The binder covers a patch on Ribonuclease VapC from Actinomycetes that is built from several helices and the loops beside them. This surface mixes charged side chains with hydrophobic ones, and the partner laid against it is a helical minibinder of 73 residues.

Target sequence: MIVIVADTSALLASVDESHPAMEASRSVLEHAGLIVLSPLVLAEADHLLRRIAGAAVRQEFLDGIVEETRRGRVKLPEITGDVMAASRGVMRRYGALDLDLADAVNVVLASEFRTDAVLTFDRRDFRSIRPLTAHKTFRILPDDM

Starting binder sequence: MNFFERYAPAVEPNPALQEVSDEIRSIYERDGSISGEDAARLERLLREAGRASDESRDIAKILKIFVLYAQKD

Folding the sequences together gives this model.
Amino acid sequence: MIVIVADTSALLASVDESHPAMEASRSVLEHAGLIVLSPLVLAEADHLLRRIAGAAVRQEFLDGIVEETRRGRVKLPEITGDVMAASRGVMRRYGALDLDLADAVNVVLASEFRTDAVLTFDRRDFRSIRPLTAHKTFRILPDDM
Amino acid sequence: MNFFERYAPAVEPNPALQEVSDEIRSIYERDGSISGEDAARLERLLREAGRASDESRDIAKILKIFVLYAQKD
């Protein structure tokens, strides 16, 4: 059982069962004990789904998030002022990566939930960032399974 | 629906995004995947082309997700 932080790319992959390359990512989501889902990532996923999917797919996605939250498998953590301050620190430290706020918040949330596991396809950025915990590197799923 | 068609929608009216989209399609049709070197280059091009407008930014993000999905394991 594993605690993971999910980013937007991985979350969007979970919407379409017709993507065989996404099977490993779906397996990680299915077997995770807790999925930490930033409200910023959720909002971004919803925004992009409006562009690429019909209303039914988008509604089913959001209803699924509600169900998984109710089951205790998804956590939508509070983005406090302290989280924001730490996130800006990450963005300044890694200025060359030009991180989006949502990425920086995920780095901070990984620390708050004491995990090095991130479910993402954005390998290059997360290989470049040191976790804020004692972990030396992020475990980038599904690649590092 | 194939992977590219789902995440590389019609690109209007940004010529720079159209060029990148065409290159992504060409590489994927040729190779069935995108190398790490090509993916890094395409991501930089998408970031630059996406600065033209909010619409360009959204399209560039969608195309980036496709590039990341198509990248070799």

All structures and binding effects here are computational estimates that only experiments could confirm.

At the start, the binder's fourth helix supplies most of the contacts, running from the target's H47, R51 and I52 to its F121 and D122. The first helix reaches target I52, and the third reaches target R124. Each step makes substitutions in the binder and compares the result with the best design so far.

The first step combines Y7F with Q71E, and the pair ranks better. Binder position 7, in the first helix, rests against target I52 with or without its hydroxyl. In the loop after the fourth helix, Q71 only grazes target R123, whereas E71 forms salt bridges with both R123 and R124. Placing an acid beside two arginines is a plausible source of the gain, though neither substitution is tested alone. Both are carried forward.

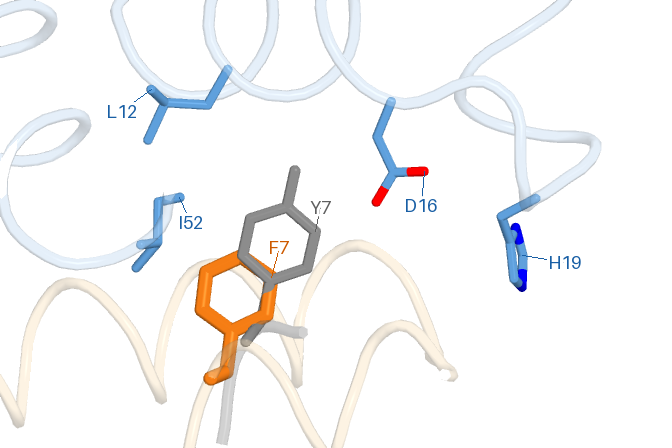
Y7F near target L12, D16, H19 and I52, with the old side chain in gray, the new one in orange and target residues in blue. Only one of the repeated predictions is pictured each time, with dashes for its possible hydrogen bonds; the discussion ignores those that don't recur across predictions.

Y28E together with D58E is predicted to destabilize the complex severely. Y28, in the second helix, has only a marginal contact with target H19, while D58, in the fourth, lies against target H47 and hydrogen-bonds to it. Glutamate keeps the charge at 58 but reaches farther, which may spoil that geometry. The variant has no reliable modelled pose, so this remains a guess.

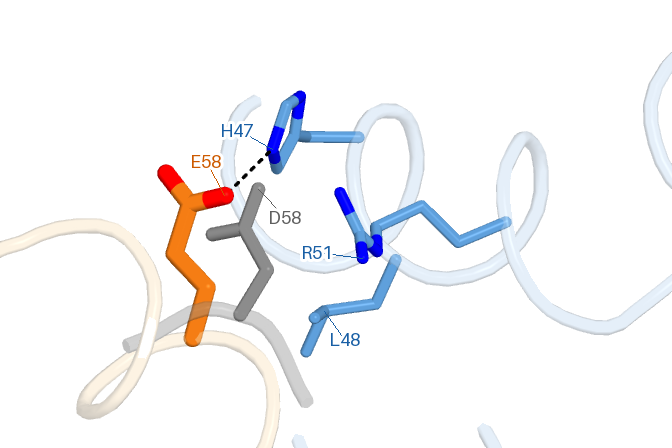
D58E with target H47, L48 and R51.

Y28R, made alone, ranks worse. No trustworthy pose emerges, and the tyrosine's faint touch on target H19 hardly explains the loss. The ring may instead help support the binder's own fold.

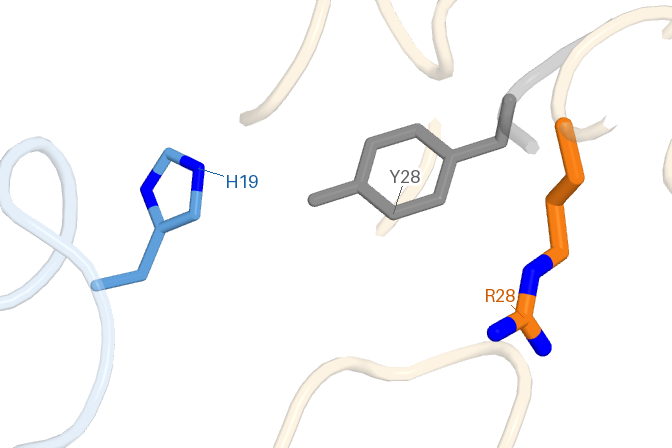
Y28R near target H19, overlaid on the earlier pose.

Next come I62M and L68V, which underperform in silico. Both lie in the fourth helix, where I62 nestles against target L48, R51 and I52, and L68 covers target F121 and D122. Methionine is more flexible than isoleucine and valine is shorter than leucine, so either could loosen the fit, but the new placement is uncertain.

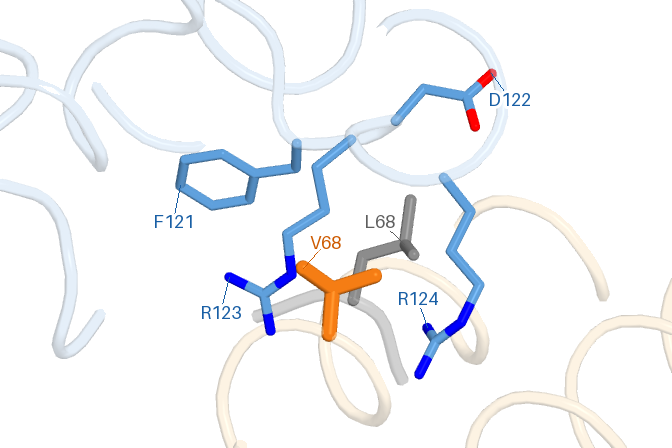
L68V with target F121, D122, R123 and R124.

The combination of F7K and E55L is predicted to be strongly deleterious. It puts a charge where F7 meets the hydrophobic target I52, and removes the acid that pairs binder position 55 with target R51. Both changes look chemically mismatched, although no dependable pose shows which matters more.

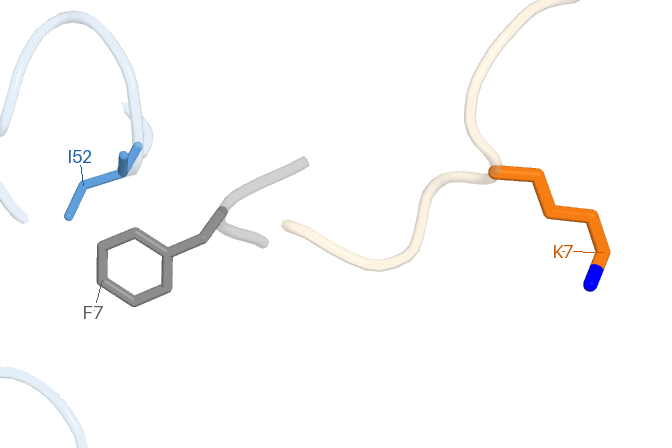
F7K near target I52, overlaid on the earlier pose.

With F3K and D58H, the design ranks worse. In the first helix, F3 leans on target M22, while its replacement only brushes S18 and H19. H58 sits against target H47 and L48 but lacks the aspartate's hydrogen bond. Binder F7 also leaves target I52, and binder Y69 loses its hydrogen bonds to the target backbone. A new salt bridge from binder R51 to target D98 apparently cannot compensate.

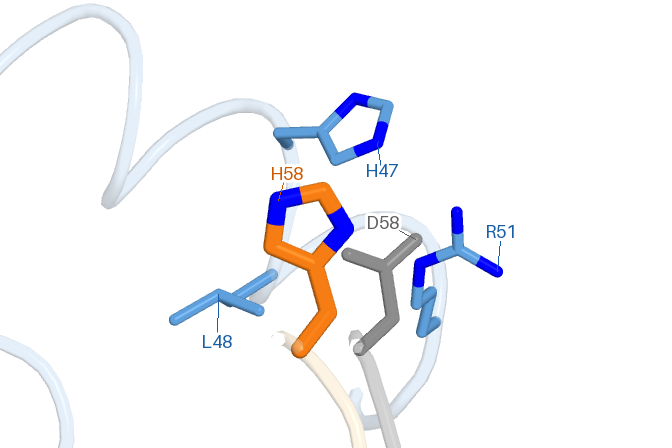
D58H with target H47, L48 and R51.

Pairing I62V with E71Y is predicted to destabilize the complex. Valine offers less hydrophobic surface to target L48 and I52, and tyrosine cannot form salt bridges with target R123 and R124. Either could account for the result, as the variant's pose is unresolved.

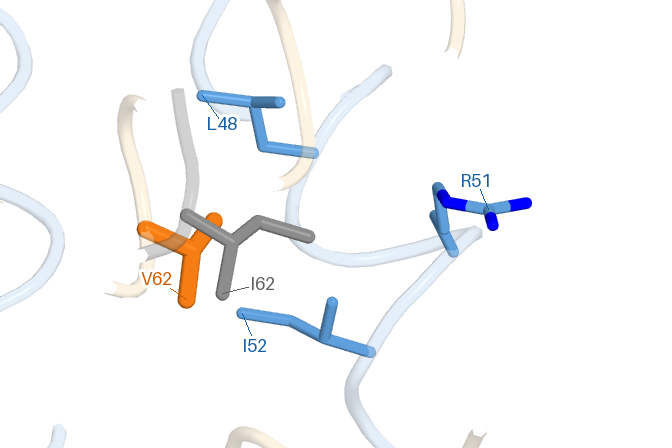
I62V with target L48, R51 and I52.

A39Q and D58H together rank far worse. A39, in the third helix, only skims target R124, and the variant cannot be placed with confidence. Histidine at 58 has now appeared in two losing designs, which casts suspicion on it without clearing the glutamine.

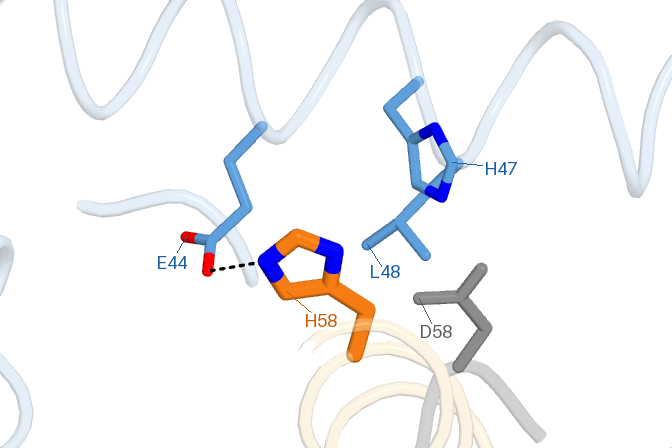
D58H with target E44, H47 and L48.

The next step, A39I with E71Q, underperforms in silico. It adds bulk near target R124 and returns binder position 71 to a neutral amide. Giving up the salt bridges to the two arginines is a reasonable explanation, but there is no firm pose to check it against.

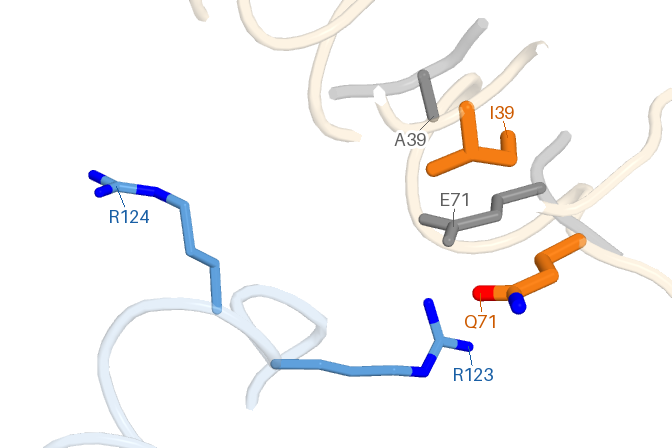
E71Q and A39I with target R123 and R124.

On its own, D58Y is predicted to be deleterious. The ring still touches target H47, but the hydrogen bond is gone, and binder F3 slips off target M22. Binder R51 again finds target D98, again with no net benefit. Since glutamate, histidine and tyrosine all appear in poorer designs, position 58 seems to suit a short acid in particular.

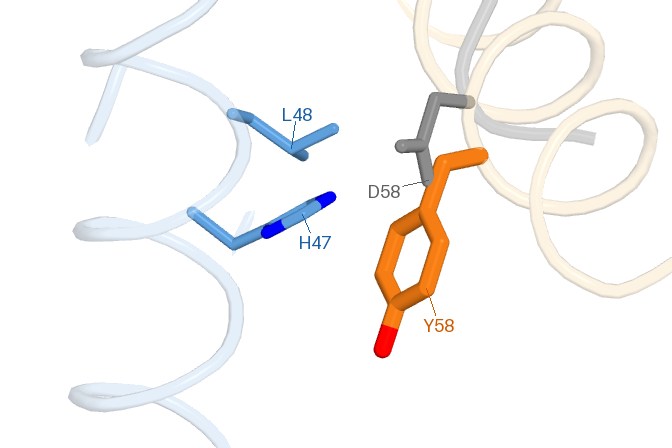
D58Y with target H47 and L48.

The charge reversal E71K ranks worse. Where glutamate pairs with target R123 and R124, lysine would be expected to repel them. Although no credible pose is obtained, this single substitution supports the value of a negative charge here.

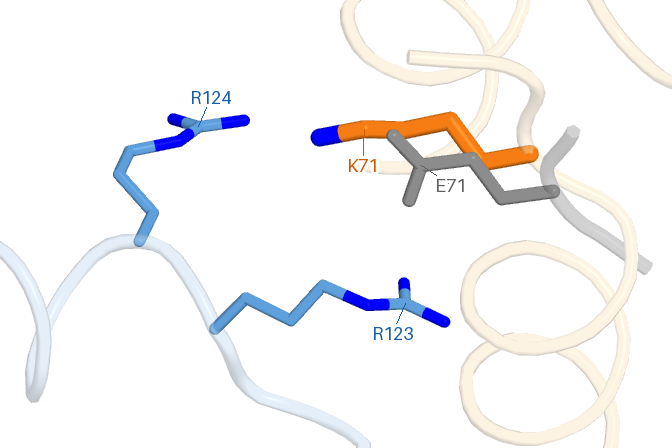
E71K with target R123 and R124.

I65S, in the fourth helix, is predicted to stabilize the complex greatly. Isoleucine and serine both contact target S9, so the visible changes lie elsewhere. Binder R6 gains a hydrogen bond to the backbone of target I52, binder Y28 meets target P20, and binder E55 lies against target R51. The F3 contact with target M22 and the A40 contact with target R124 disappear, as does an unfavorable approach between binder E43 and target D122. The smaller, polar side chain may let the whole binder settle more comfortably. This becomes the best design so far, and later steps start from its rearranged contacts.

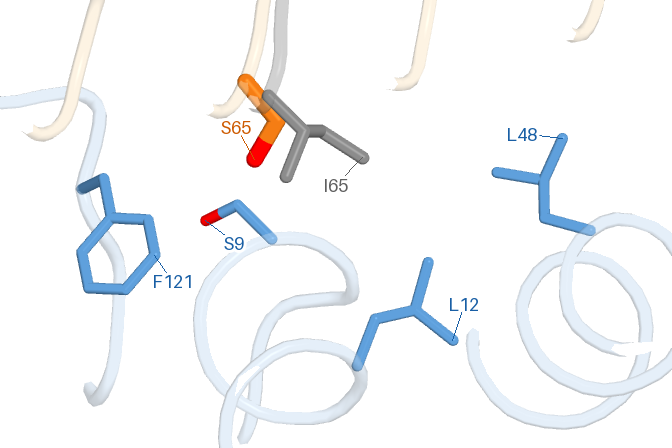
I65S with target S9, L12, L48 and F121.

F7S with E71D underperforms in silico. Serine loses the ring's contact with target I52. Aspartate keeps a backbone hydrogen bond to target R123 but not the salt bridge to R124, suggesting that reach matters as well as charge. Binder M1 picks up contacts with target D16, E17 and I52, while binder F3, R6 and L68 each lose one.

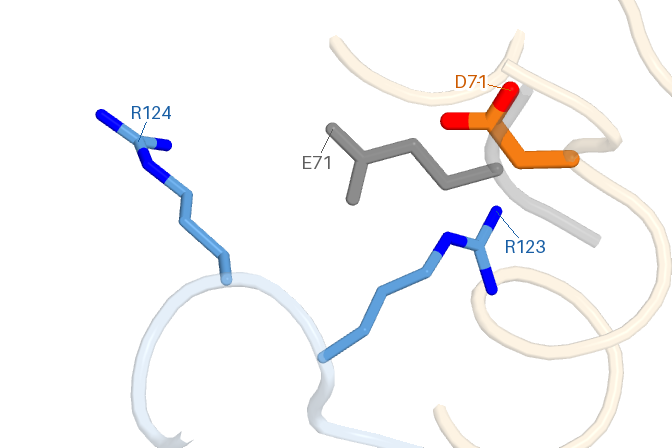
E71D with target R123 and R124.

The single substitution D54L ranks far worse. In the fourth helix, D54 scarcely reaches target R51, and leucine makes fuller contact with it. However, the binder shifts: its F3, R6 and F7 lose their holds on target H19 and I52, and its N-terminus meets target E30, R71 and R73 instead. One added local contact can evidently come at the expense of the wider interface.

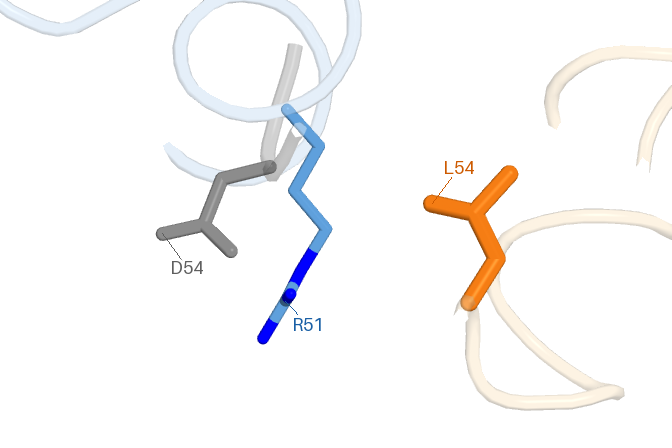
D54L near target R51, with the old binder overlaid on the new pose.

Y69E is predicted to be highly deleterious. The tyrosine, late in the fourth helix, spreads across target H19, P20, A21 and F121. Glutamate abandons that surface and forms a salt bridge with target R127, but also approaches the like-charged D143. Binder D58 and E71 lose their salt bridges too. The broad ring probably anchors this end of the helix in a way that an ion pair cannot.

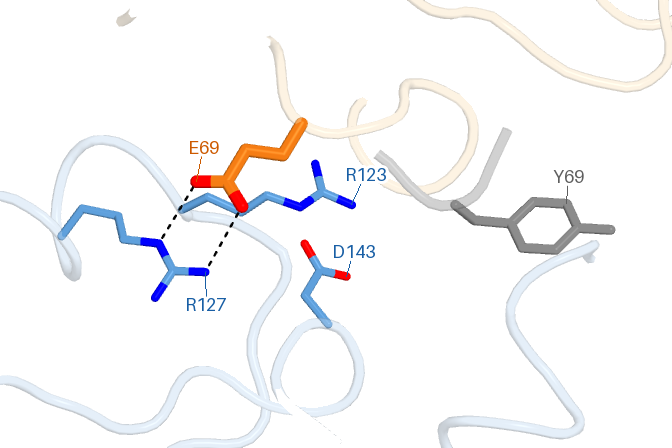
Y69E near target R123, R127 and D143, with the old binder overlaid on the new pose.

Combining E43D and I62F is predicted to destabilize the complex markedly. The shorter acid may fall short of target R124, the salt-bridge partner of E43, and phenylalanine may crowd target L48 and I52. No reliable pose separates these possibilities. Smaller, more flexible and bulkier replacements for I62 have all fared poorly, though always alongside another substitution.

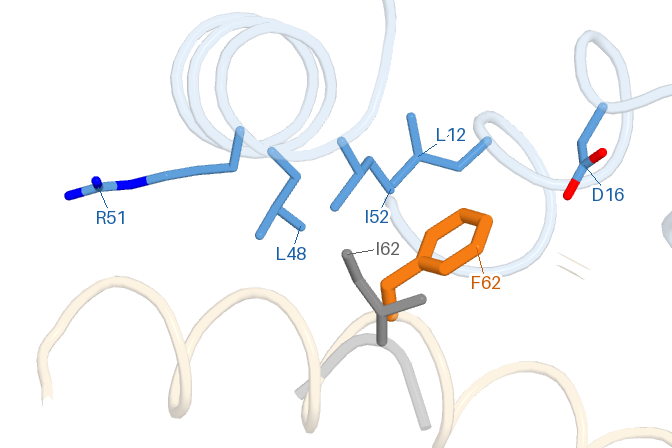
I62F with target L12, D16, L48, R51 and I52.

R6F with F66L ranks far worse. R6 lies along target S18 and donates a hydrogen bond to the I52 backbone, which a phenylalanine side chain cannot do. F66 covers target H19 and P20, where leucine would offer no flat face. Both explanations are tentative because the variant's position is undetermined.

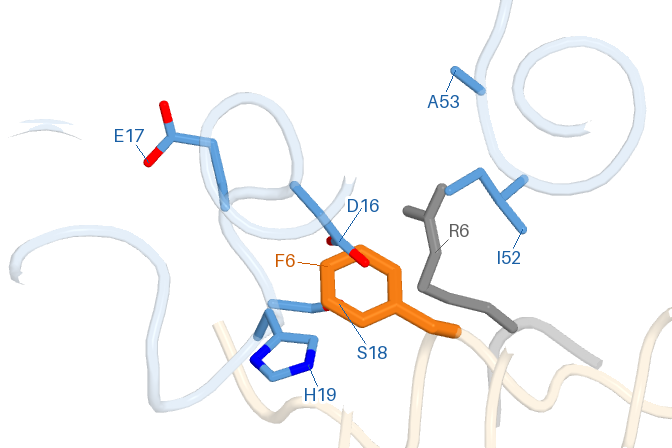
R6F near target D16, E17, S18, H19, I52 and A53, overlaid on the earlier pose.

F7Y and A70V together outperform the best design so far in silico. The restored tyrosine keeps the contact with target I52 and now also touches and hydrogen-bonds to target D16. A70, at the end of the fourth helix, has no stable contact, and valine only just reaches target P20. Binder S65 gains a hydrogen bond to target H19 and a contact with F121, while binder Y28, I62 and F66 each give up a contact. The hydroxyl may be useful in the arrangement that follows I65S, but its effect is not isolated. Both substitutions are kept.

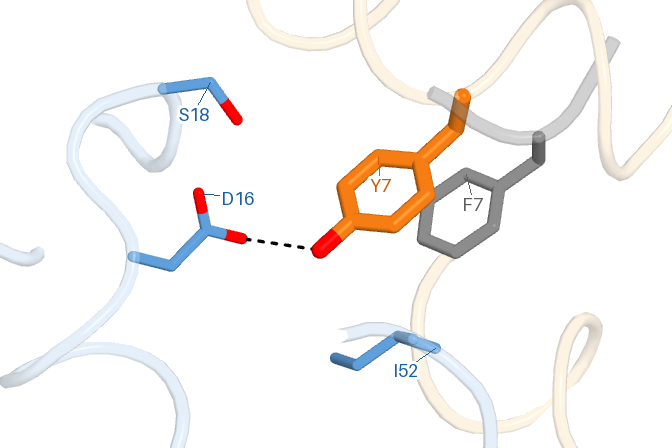
F7Y with target D16, S18 and I52.

F3Q with A39Y is predicted to be strongly deleterious. Glutamine removes the ring resting on target S18 and H19, and tyrosine adds bulk beside target R124. With no convincing pose, the cause stays open, although every enlargement of A39 has been part of a losing design.

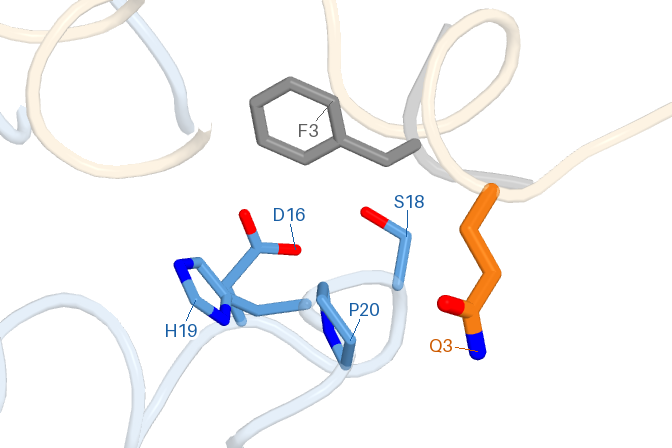
F3Q with target D16, S18, H19 and P20.

The best design overall is therefore the one produced by F7Y and A70V. It differs from the start by I65S, A70V and Q71E, ranks far better, and has a confidently predicted interface.

Final binder sequence: MNFFERYAPAVEPNPALQEVSDEIRSIYERDGSISGEDAARLERLLREAGRASDESRDIAKILKSFVLYVEKD

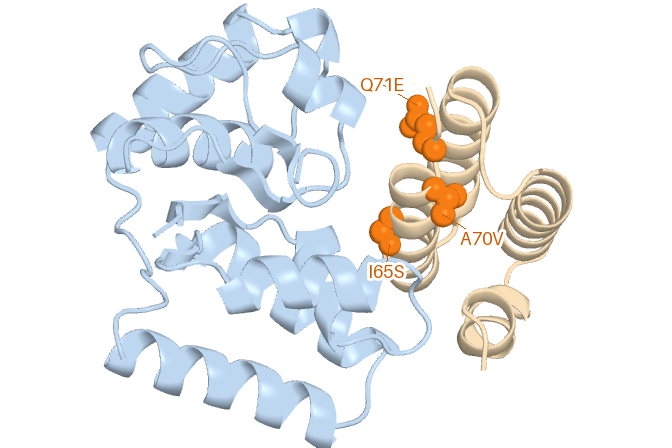
The final complex, with the target in pale blue, the binder in pale orange and side chains that differ from the start as orange spheres.

Against this target, the predictions favor a fourth helix with a short acid at 58 for target H47 and R51, isoleucine at 62 for target I52, and a small polar residue at 65. Leucine at 68 and aromatic rings at 66 and 69 cover the patch around target P20 and F121. Glutamates at binder positions 43 and 71 pair with target R124, and binder K61 pairs with target E44. In the first helix, the predictions favor rings at 3 and 7 and arginine at 6, facing target I52 and the loop from D16 to H19.

The clearest things to avoid, each tested alone, are bulky isoleucine at binder position 65, a positive charge at 71 or 28, an acid at 69, tyrosine at 58 and leucine at 54. Enlarging A39, resizing I62 and shortening the glutamates also look unfavorable, but that evidence comes only from paired substitutions.